An arginine on a strand of the target stands out in a site otherwise made largely of small and hydrophobic residues. The target is a filamentous hemagglutinin N-terminal domain-containing protein from Xanthomonas, and the binder is a 113-residue nanobody. Every structure here is a prediction, and every verdict on binding is computed from those structures rather than measured.

Target sequence: MHATIHTATSPRTLPLRHCPLAVALAAALMTMPVSGLAQVAANQLPTGGSIAGGTGTINAVNGSSRTVDQTSSRMALTWSAFDIGSSATMIFNQPSASSVVLNLVQSGNPTQIYGNINANGQVFLLTATAY

Starting nanobody: QVQLQESGGGLVQPGGSLRLSCAASGTTISVLGMGWYRQAPGKERELVASINFAGITKYAESVEGRFTISRDNVKNTLYLQMNSLKPEDTAMYYCRDDFFGSWGQGTQVTVSS

In silico complex, binder last:
Amino acid sequence: MHATIHTATSPRTLPLRHCPLAVALAAALMTMPVSGLAQVAANQLPTGGSIAGGTGTINAVNGSSRTVDQTSSRMALTWSAFDIGSSATMIFNQPSASSVVLNLVQSGNPTQIYGNINANGQVFLLTATAY
Amino acid sequence: QVQLQESGGGLVQPGGSLRLSCAASGTTISVLGMGWYRQAPGKERELVASINFAGITKYAESVEGRFTISRDNVKNTLYLQMNSLKPEDTAMYYCRDDFFGSWGQGTQVTVSS
């Protein structure tokens, strides 16, 4: 499976191999920061999904993954939230590399993606955030 | 698949009003860019008004201030309120879904005394 991940814009930098050696002694004796309101759970996956157009299936969470099986060449989904925890993987199985799935996230909060998105086509994530 | 059906066209006098409707099925219009287009005889099809998923609207200069695009997400219907109609507004009017690329069949608007 070949994944193409399209996330919120990241600046592209392609530095050639120049890594200054830094002594990074982590103060691993620090307590883990626990903030229940600010944290995305490690296994968090997108919730409240619905098919808004096209054809396919939004499968139930299975362990730490959720799979969308797309059958049409283009599909549109709505989500209540699209946060992805650090141990979680969102999977889009699409008919071809040229297939497109549009994901409209209707949360008022910024979407936080710490885990993986695997896809074999194009995946767009749209939020109705901020004016 | 996605189907769009326009209605509400007709004959109206200059200065009159019409409301066009575009009923959608096979898609939820709130997630997509939608638009109204028109084509007068001998002219190219042109964008009249658009609304995106966030509710941001755009209008052709020739209709701004007179036409209003809106949608009803419960009825899954796109609207075009056309006020202060002019003979130059005479055209076949189409709705379109930008993501799937679907067109409706069109509804005729004729502004004539």

Numbering runs sequentially along each chain, without an antibody scheme. In the starting model, the backbone of the binder's CDR3 residue Phe99 hydrogen-bonds to that arginine, Arg74, and its neighbor Phe100 lies against the target too. In CDR1, Thr27 and Thr28 hydrogen-bond to the backbone of the target's Ala52, and Val31 rests on Ala52, Thr78 and Leu104. CDR2 places Phe53 against the target's Leu104 and Leu126. Each mutant is built on the incumbent, the best design so far, and compared with it.

## Mutant 1: positions 99 and 100

In this binder, p.Phe99Leu with p.Phe100Met is predicted to reduce binding sharply. In the incumbent, Phe99 nestles among the target's Arg74, Met75, Ala76, Val100 and Leu102, while Phe100 covers Gly53, Gly54, Arg74 and Ala76. The mutant cannot be placed on the target with confidence. Both replacements are hydrophobic, so the site may need the broad, flat face of a ring at one or both positions.

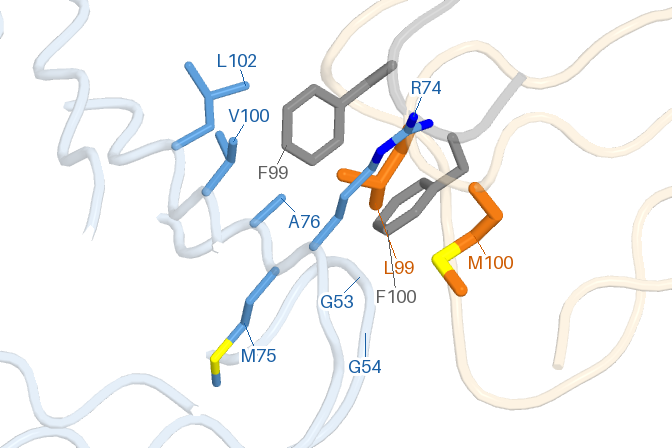
The p.Phe99Leu and p.Phe100Met swaps near the target's Arg74, Met75 and Ala76, with old side chains gray, new ones orange and target residues blue. Each close-up shows one of several predicted models, with close polar atoms joined by dashes; a bond that most other predictions lack is treated as absent in the text.

## Mutant 2: positions 31 and 99

In terms of predicted binding, p.Val31Leu with p.Phe99Pro is a long step backward from the incumbent. Again no reliable pose emerges. Proline removes the aromatic ring and constrains the backbone that bonds to the target's Arg74, while leucine adds bulk where Val31 meets Ala52, Thr78 and Leu104. Either could be responsible.

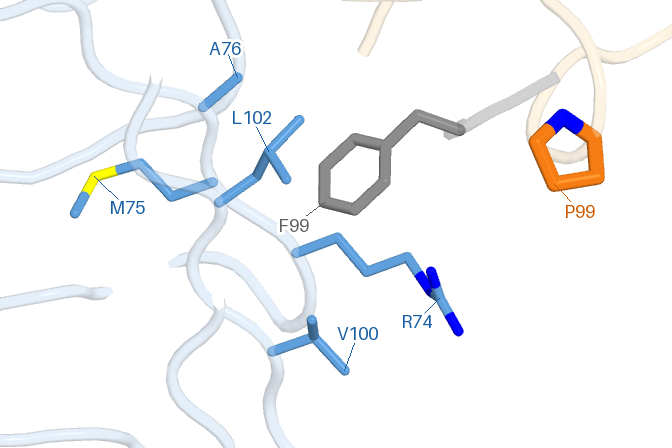
The p.Phe99Pro swap laid onto the earlier design's pose, beside the target's Arg74, Val100 and Leu102.

## Mutant 3: positions 26 and 30

For the mutant carrying p.Gly26Val and p.Ser30Pro, the computed verdict is an impaired binder. Gly26 only grazes the target's Ala52 to Gly54, and Ser30 only brushes Leu104; neither replacement holds a contact. The pose shifts, the binder's Thr27 and Thr28 lose their hydrogen bonds to Ala52, and Phe53 leaves Leu126. Both swaps restrict the backbone, so I suspect CDR1 can no longer take the shape that pairs with the target.

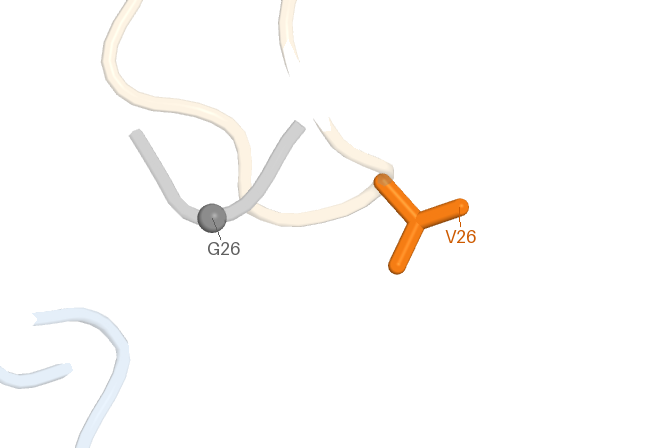
The p.Gly26Val swap, with the old binder laid onto the new pose and no target residue close enough to draw.

## Mutant 4: positions 28, 53 and 54

Set against the incumbent, p.Thr28Asp, p.Phe53Arg and p.Ala54Leu together give stronger predicted binding. Asp28 keeps the packing and main-chain hydrogen bond with the target's Ala52. Arg53 gives up Leu104 but stays on Leu126 and adds a hydrogen bond to the backbone of Thr127, as suits a long aliphatic stem with a polar tip. Leu54, like the alanine before it, makes no lasting contact.

Elsewhere, the binder's Leu32 gains Ala76 and Phe100 gains Met75, while Thr27 loses its bond to Ala52. No single swap can take the credit, and all three go forward in the new incumbent.

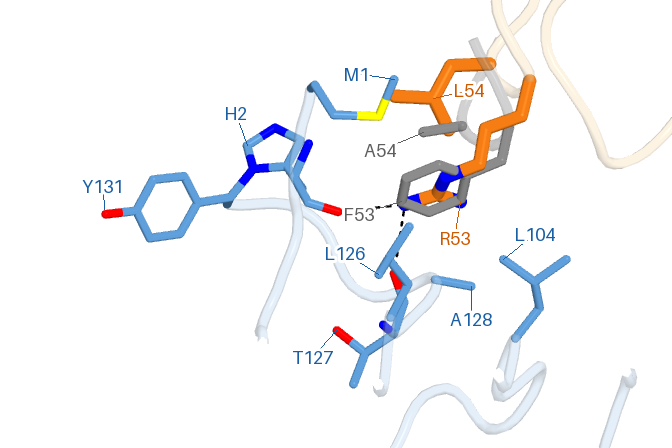
The p.Phe53Arg and p.Ala54Leu swaps, with the target's Leu104, Leu126 and Thr127.

## Mutant 5: positions 28, 31 and 99

At first look, p.Asp28Ser, p.Val31Leu and p.Phe99Leu seem to hurt predicted binding badly. The model finds no dependable arrangement, so we cannot follow the contacts of Asp28 with the target's Ala52, Val31 with Thr78 and Leu104, or Phe99 around Arg74. Both leucines have appeared in earlier poor mutants, though never alone.

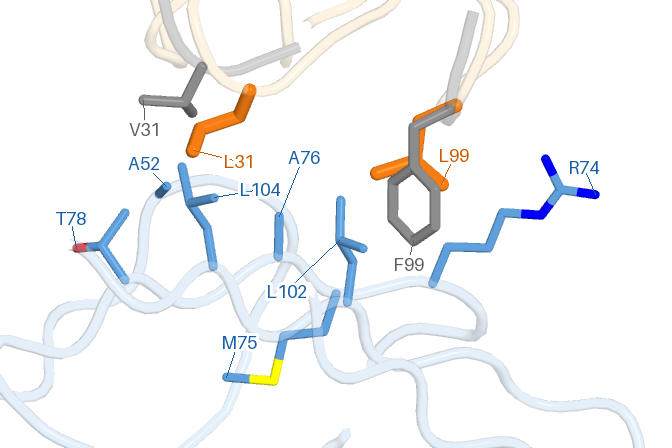
The p.Phe99Leu and p.Val31Leu swaps near the target's Arg74, Ala76, Thr78 and Leu104.

## Mutant 6: positions 27 and 100

Here p.Thr27Lys with p.Phe100Ile is expected to reduce binding. Lys27 skims the target's Ala52 and Gly53 just as threonine does. Ile100 retains Gly53, Arg74 and Met75 but misses Gly54, and the binder's Leu32 comes off Ala76. Glycines leave the target's backbone exposed, and a flat ring probably covers it better than a short branched chain.

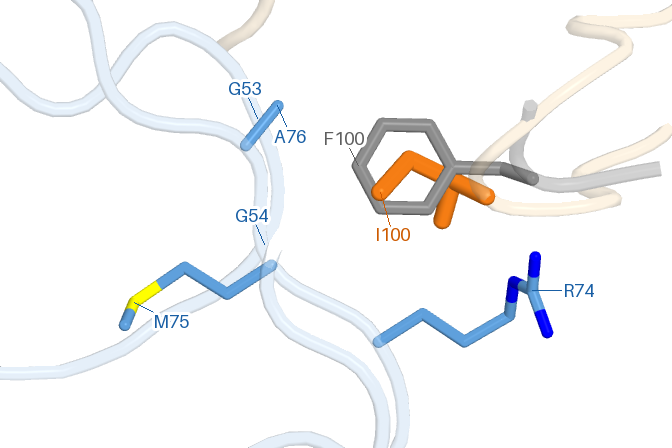
The p.Phe100Ile swap, with the target's Gly53, Gly54, Arg74 and Met75.

## Mutant 7: positions 56 and 101

As far as modelled binding goes, p.Ile56Thr with p.Gly101Glu is an improvement over the incumbent. Neither position engages the target consistently before or after, so the contacts do not explain the gain. Both swaps are kept, and this mutant becomes the incumbent.

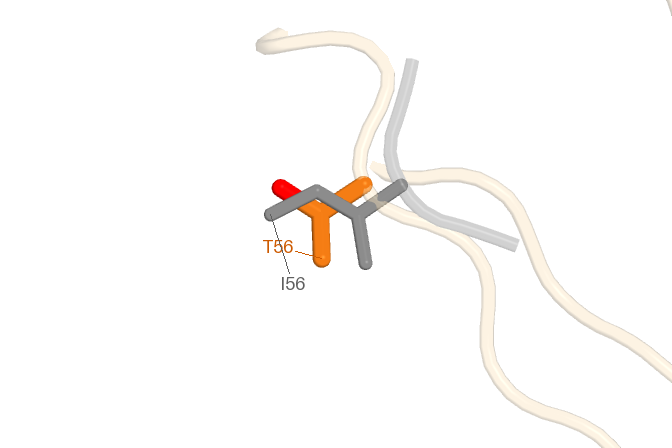
The p.Ile56Thr swap, with no target residue near enough to be shown.

## Mutant 8: positions 27, 32 and 99

The mutant with p.Thr27Asn, p.Leu32Glu and p.Phe99Ile is predicted to be a severely impaired binder. Its placement on the target is uncertain. Thr27 has little contact to lose, but glutamate brings a charge to where Leu32 meets the target's Ala76, and isoleucine is unlikely to fill the space Phe99 occupies. Their effects cannot be separated.

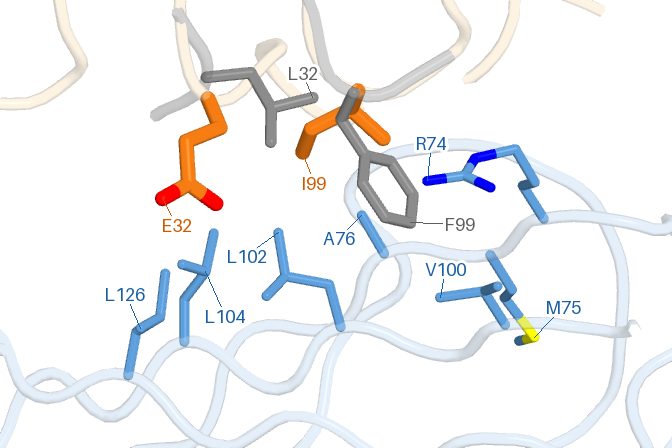
The p.Phe99Ile and p.Leu32Glu swaps laid onto the earlier design's pose, near the target's Arg74, Ala76 and Leu102.

## Mutant 9: positions 28 and 99

Compared with the incumbent, p.Asp28Glu with p.Phe99Ala is computed to bind far more weakly. This time there is a pose to read. Glu28 preserves the contacts with the target's Ala52, and Ala99 still makes the backbone bond to Arg74. However, all the packing of Phe99 on Arg74, Met75, Ala76, Val100 and Leu102 disappears, as does that of the binder's Leu32 on Ala76. The hydrogen bond apparently cannot make up for the missing ring.

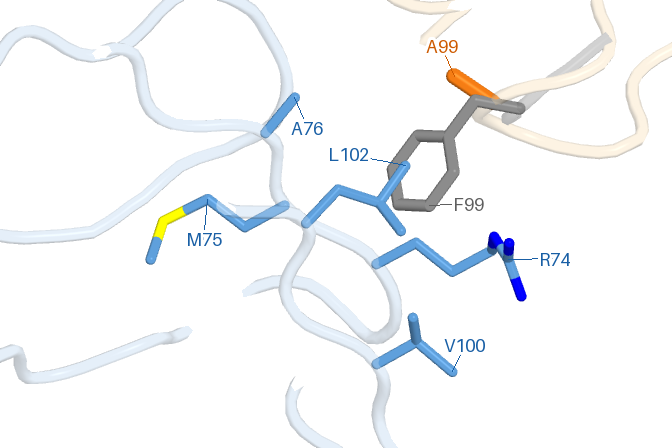
The p.Phe99Ala swap, with the target's Arg74, Met75, Ala76, Val100 and Leu102.

## Mutant 10: positions 28 and 53

On a quick reading, p.Asp28Thr with p.Arg53Trp seems to hurt predicted binding. The restored Thr28 keeps the main-chain bond to the target's Ala52 but no longer packs against it. Arg53 by now packs only on Leu126, whereas Trp53 also reaches Ala3 and Leu104. The binder's Leu32 loses Ala76. A broader footprint in CDR2 thus brings no net gain here, perhaps because CDR1 sits less snugly.

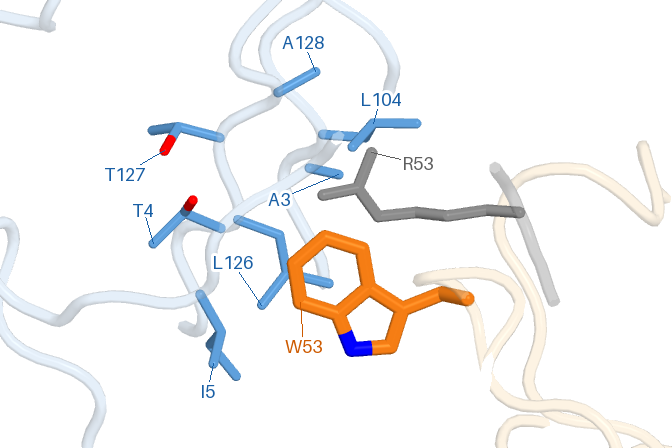
The p.Arg53Trp swap, with the target's Ala3, Leu104 and Leu126.

## Mutant 11: positions 27 and 32

In this nanobody, p.Thr27Leu with p.Leu32Phe lowers the predicted binding. Leu27 remains at the fringe of the target's Ala52 and Gly53, and Phe32 takes over the contact with Ala76. The pose moves, though, and the binder's Phe100 loses its own hold on Ala76. The larger residue at 32 may be crowding a spot that CDR1 and CDR3 share.

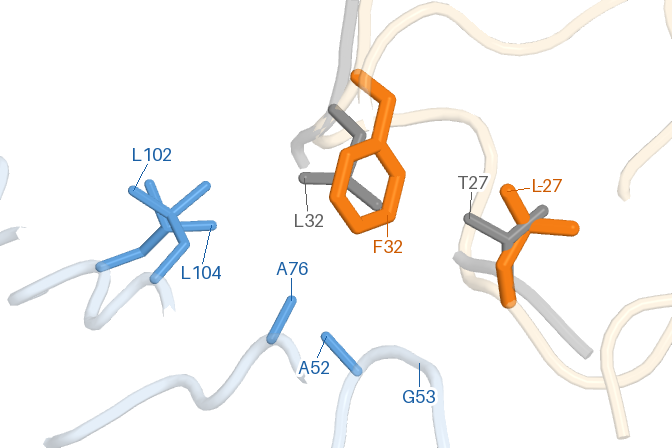
The p.Leu32Phe and p.Thr27Leu swaps near the target's Ala52, Gly53 and Ala76.

## Mutant 12: positions 29 and 32

For predicted binding, p.Ile29Val with p.Leu32Ser is a step up from the incumbent. Position 29 stays out of the interface, and Ser32 gives up the contact with the target's Ala76. The binder's Val31 now packs there, Phe99 lets go of it, and Arg53 gains Leu104. Smaller side chains may let CDR1 settle differently, although neither swap is tested alone. Both are carried into the new incumbent.

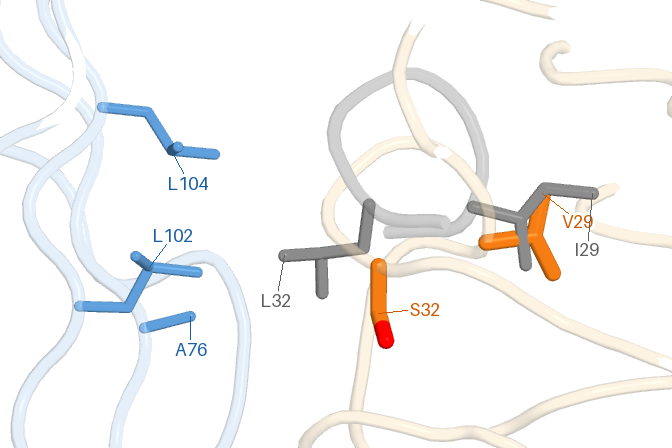
The p.Leu32Ser and p.Ile29Val swaps, with the target's Ala76, Leu102 and Leu104.

## Mutant 13: positions 27 and 31

With p.Thr27Trp and p.Val31Ile, the model's verdict is a greatly impaired binder. For all its size, Trp27 still only glances off the target's Ala52 and Gly53. Ile31 keeps Leu104 but trades Ala76 for Ala52. This hints at a tight fit around valine, though so modest a change in contacts does not fully explain the drop.

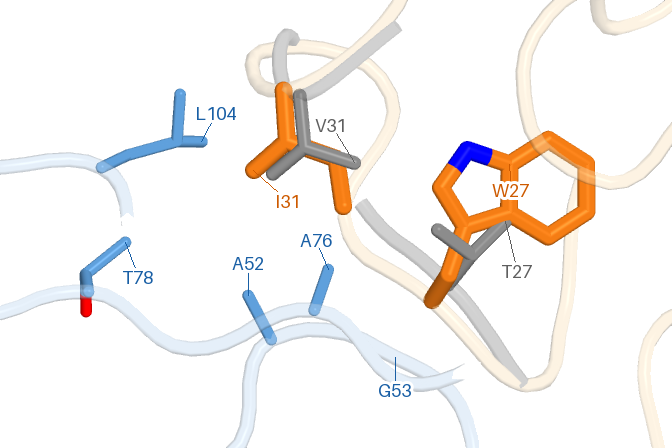
The p.Val31Ile and p.Thr27Trp swaps near the target's Ala52, Ala76 and Leu104.

## Mutant 14: positions 28 and 54

Next to the incumbent, p.Asp28Ile with p.Leu54Gly is much weaker in predicted binding. Ile28 loses the main-chain bond and scarcely meets the target's Ala52, while the binder's position 54 remains out of steady contact. Thr27 takes over the bond to Ala52, and Gly26 loses the one it makes in the incumbent with the target's Gly54. Val31 moves from Ala76 to Ala52, and Phe99 regains Ala76.

CDR1 seems to have slipped in register. Branching alone is an unlikely cause, since threonine at 28 can keep the bond; lost polarity or a looser CDR2 might matter.

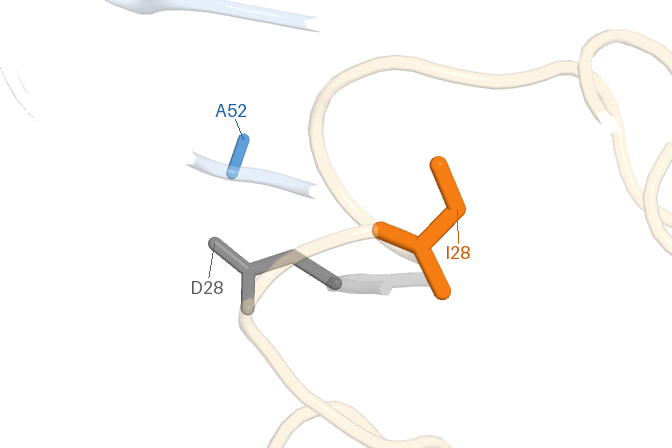
The p.Asp28Ile swap beside the target's Ala52.

## Mutant 15: positions 26, 31 and 99

A first pass suggests that p.Gly26Thr, p.Val31Phe and p.Phe99Val hurt predicted binding severely. No trustworthy pose results. The swaps put at risk the backbone bond from Gly26 to the target's Gly54, the fit of Val31 on Ala76 and Leu104, and the packing of Phe99 around Arg74. Any of these could account for it.

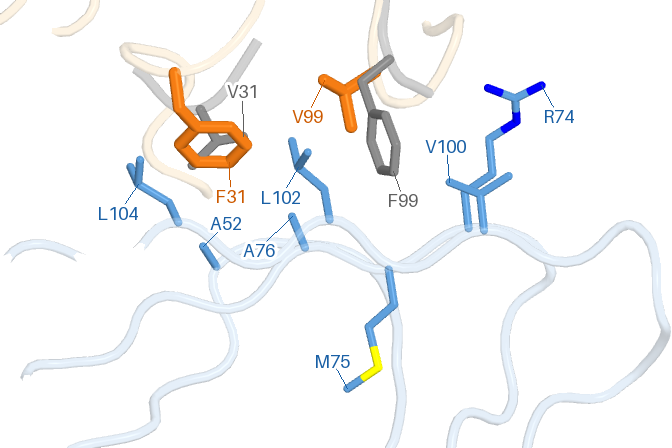
The p.Val31Phe and p.Phe99Val swaps, with the target's Arg74, Ala76, Leu102 and Leu104.

## What the target wants

Mutant 12 is the best design overall, with a confidently modelled interface and far better predicted binding than the start. It carries p.Thr28Asp, p.Ile29Val, p.Leu32Ser, p.Phe53Arg, p.Ala54Leu, p.Ile56Thr and p.Gly101Glu.

Final sequence: QVQLQESGGGLVQPGGSLRLSCAASGTDVSVSGMGWYRQAPGKERELVASINRLGTTKYAESVEGRFTISRDNVKNTLYLQMNSLKPEDTAMYYCRDDFFESWGQGTQVTVSS

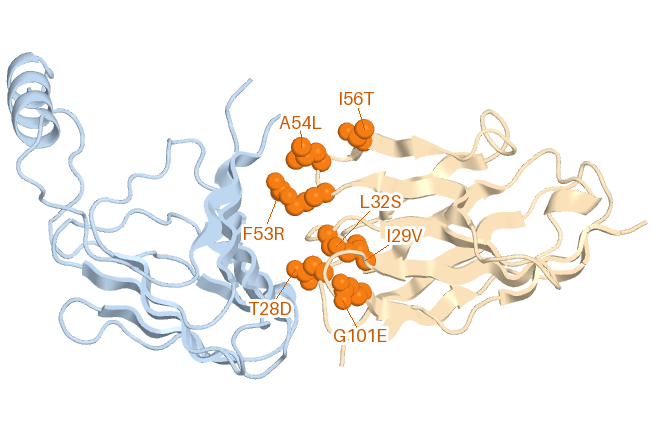
The whole final complex, with the target pale blue, the binder pale orange and the side chains that differ from the start as orange spheres.

Because the swaps always come in groups, the preferences at individual positions are inferences. The predictions most consistently favor phenylalanine at binder position 99, bonded through its backbone to the target's Arg74 and packed against Arg74, Met75, Val100 and Leu102. They also favor phenylalanine at 100, spread over Gly53, Gly54 and Arg74 to Ala76.

In CDR1, they favor glycine at 26 and a polar residue, preferably aspartate, at 28, pairing backbone to backbone with the target's Gly54 and Ala52 respectively. Position 31 suits a compact valine on Ala76 and Leu104, with a small serine next to it at 32. In CDR2, the best design has arginine at 53, lying on Leu104 and Leu126.

The predictions argue against replacing either CDR3 ring with an aliphatic side chain, enlarging positions 31 or 32, or constraining the CDR1 backbone. Extra bulk at 27 finds no new contact, and even the wider reach of tryptophan at 53 comes without a predicted gain in binding.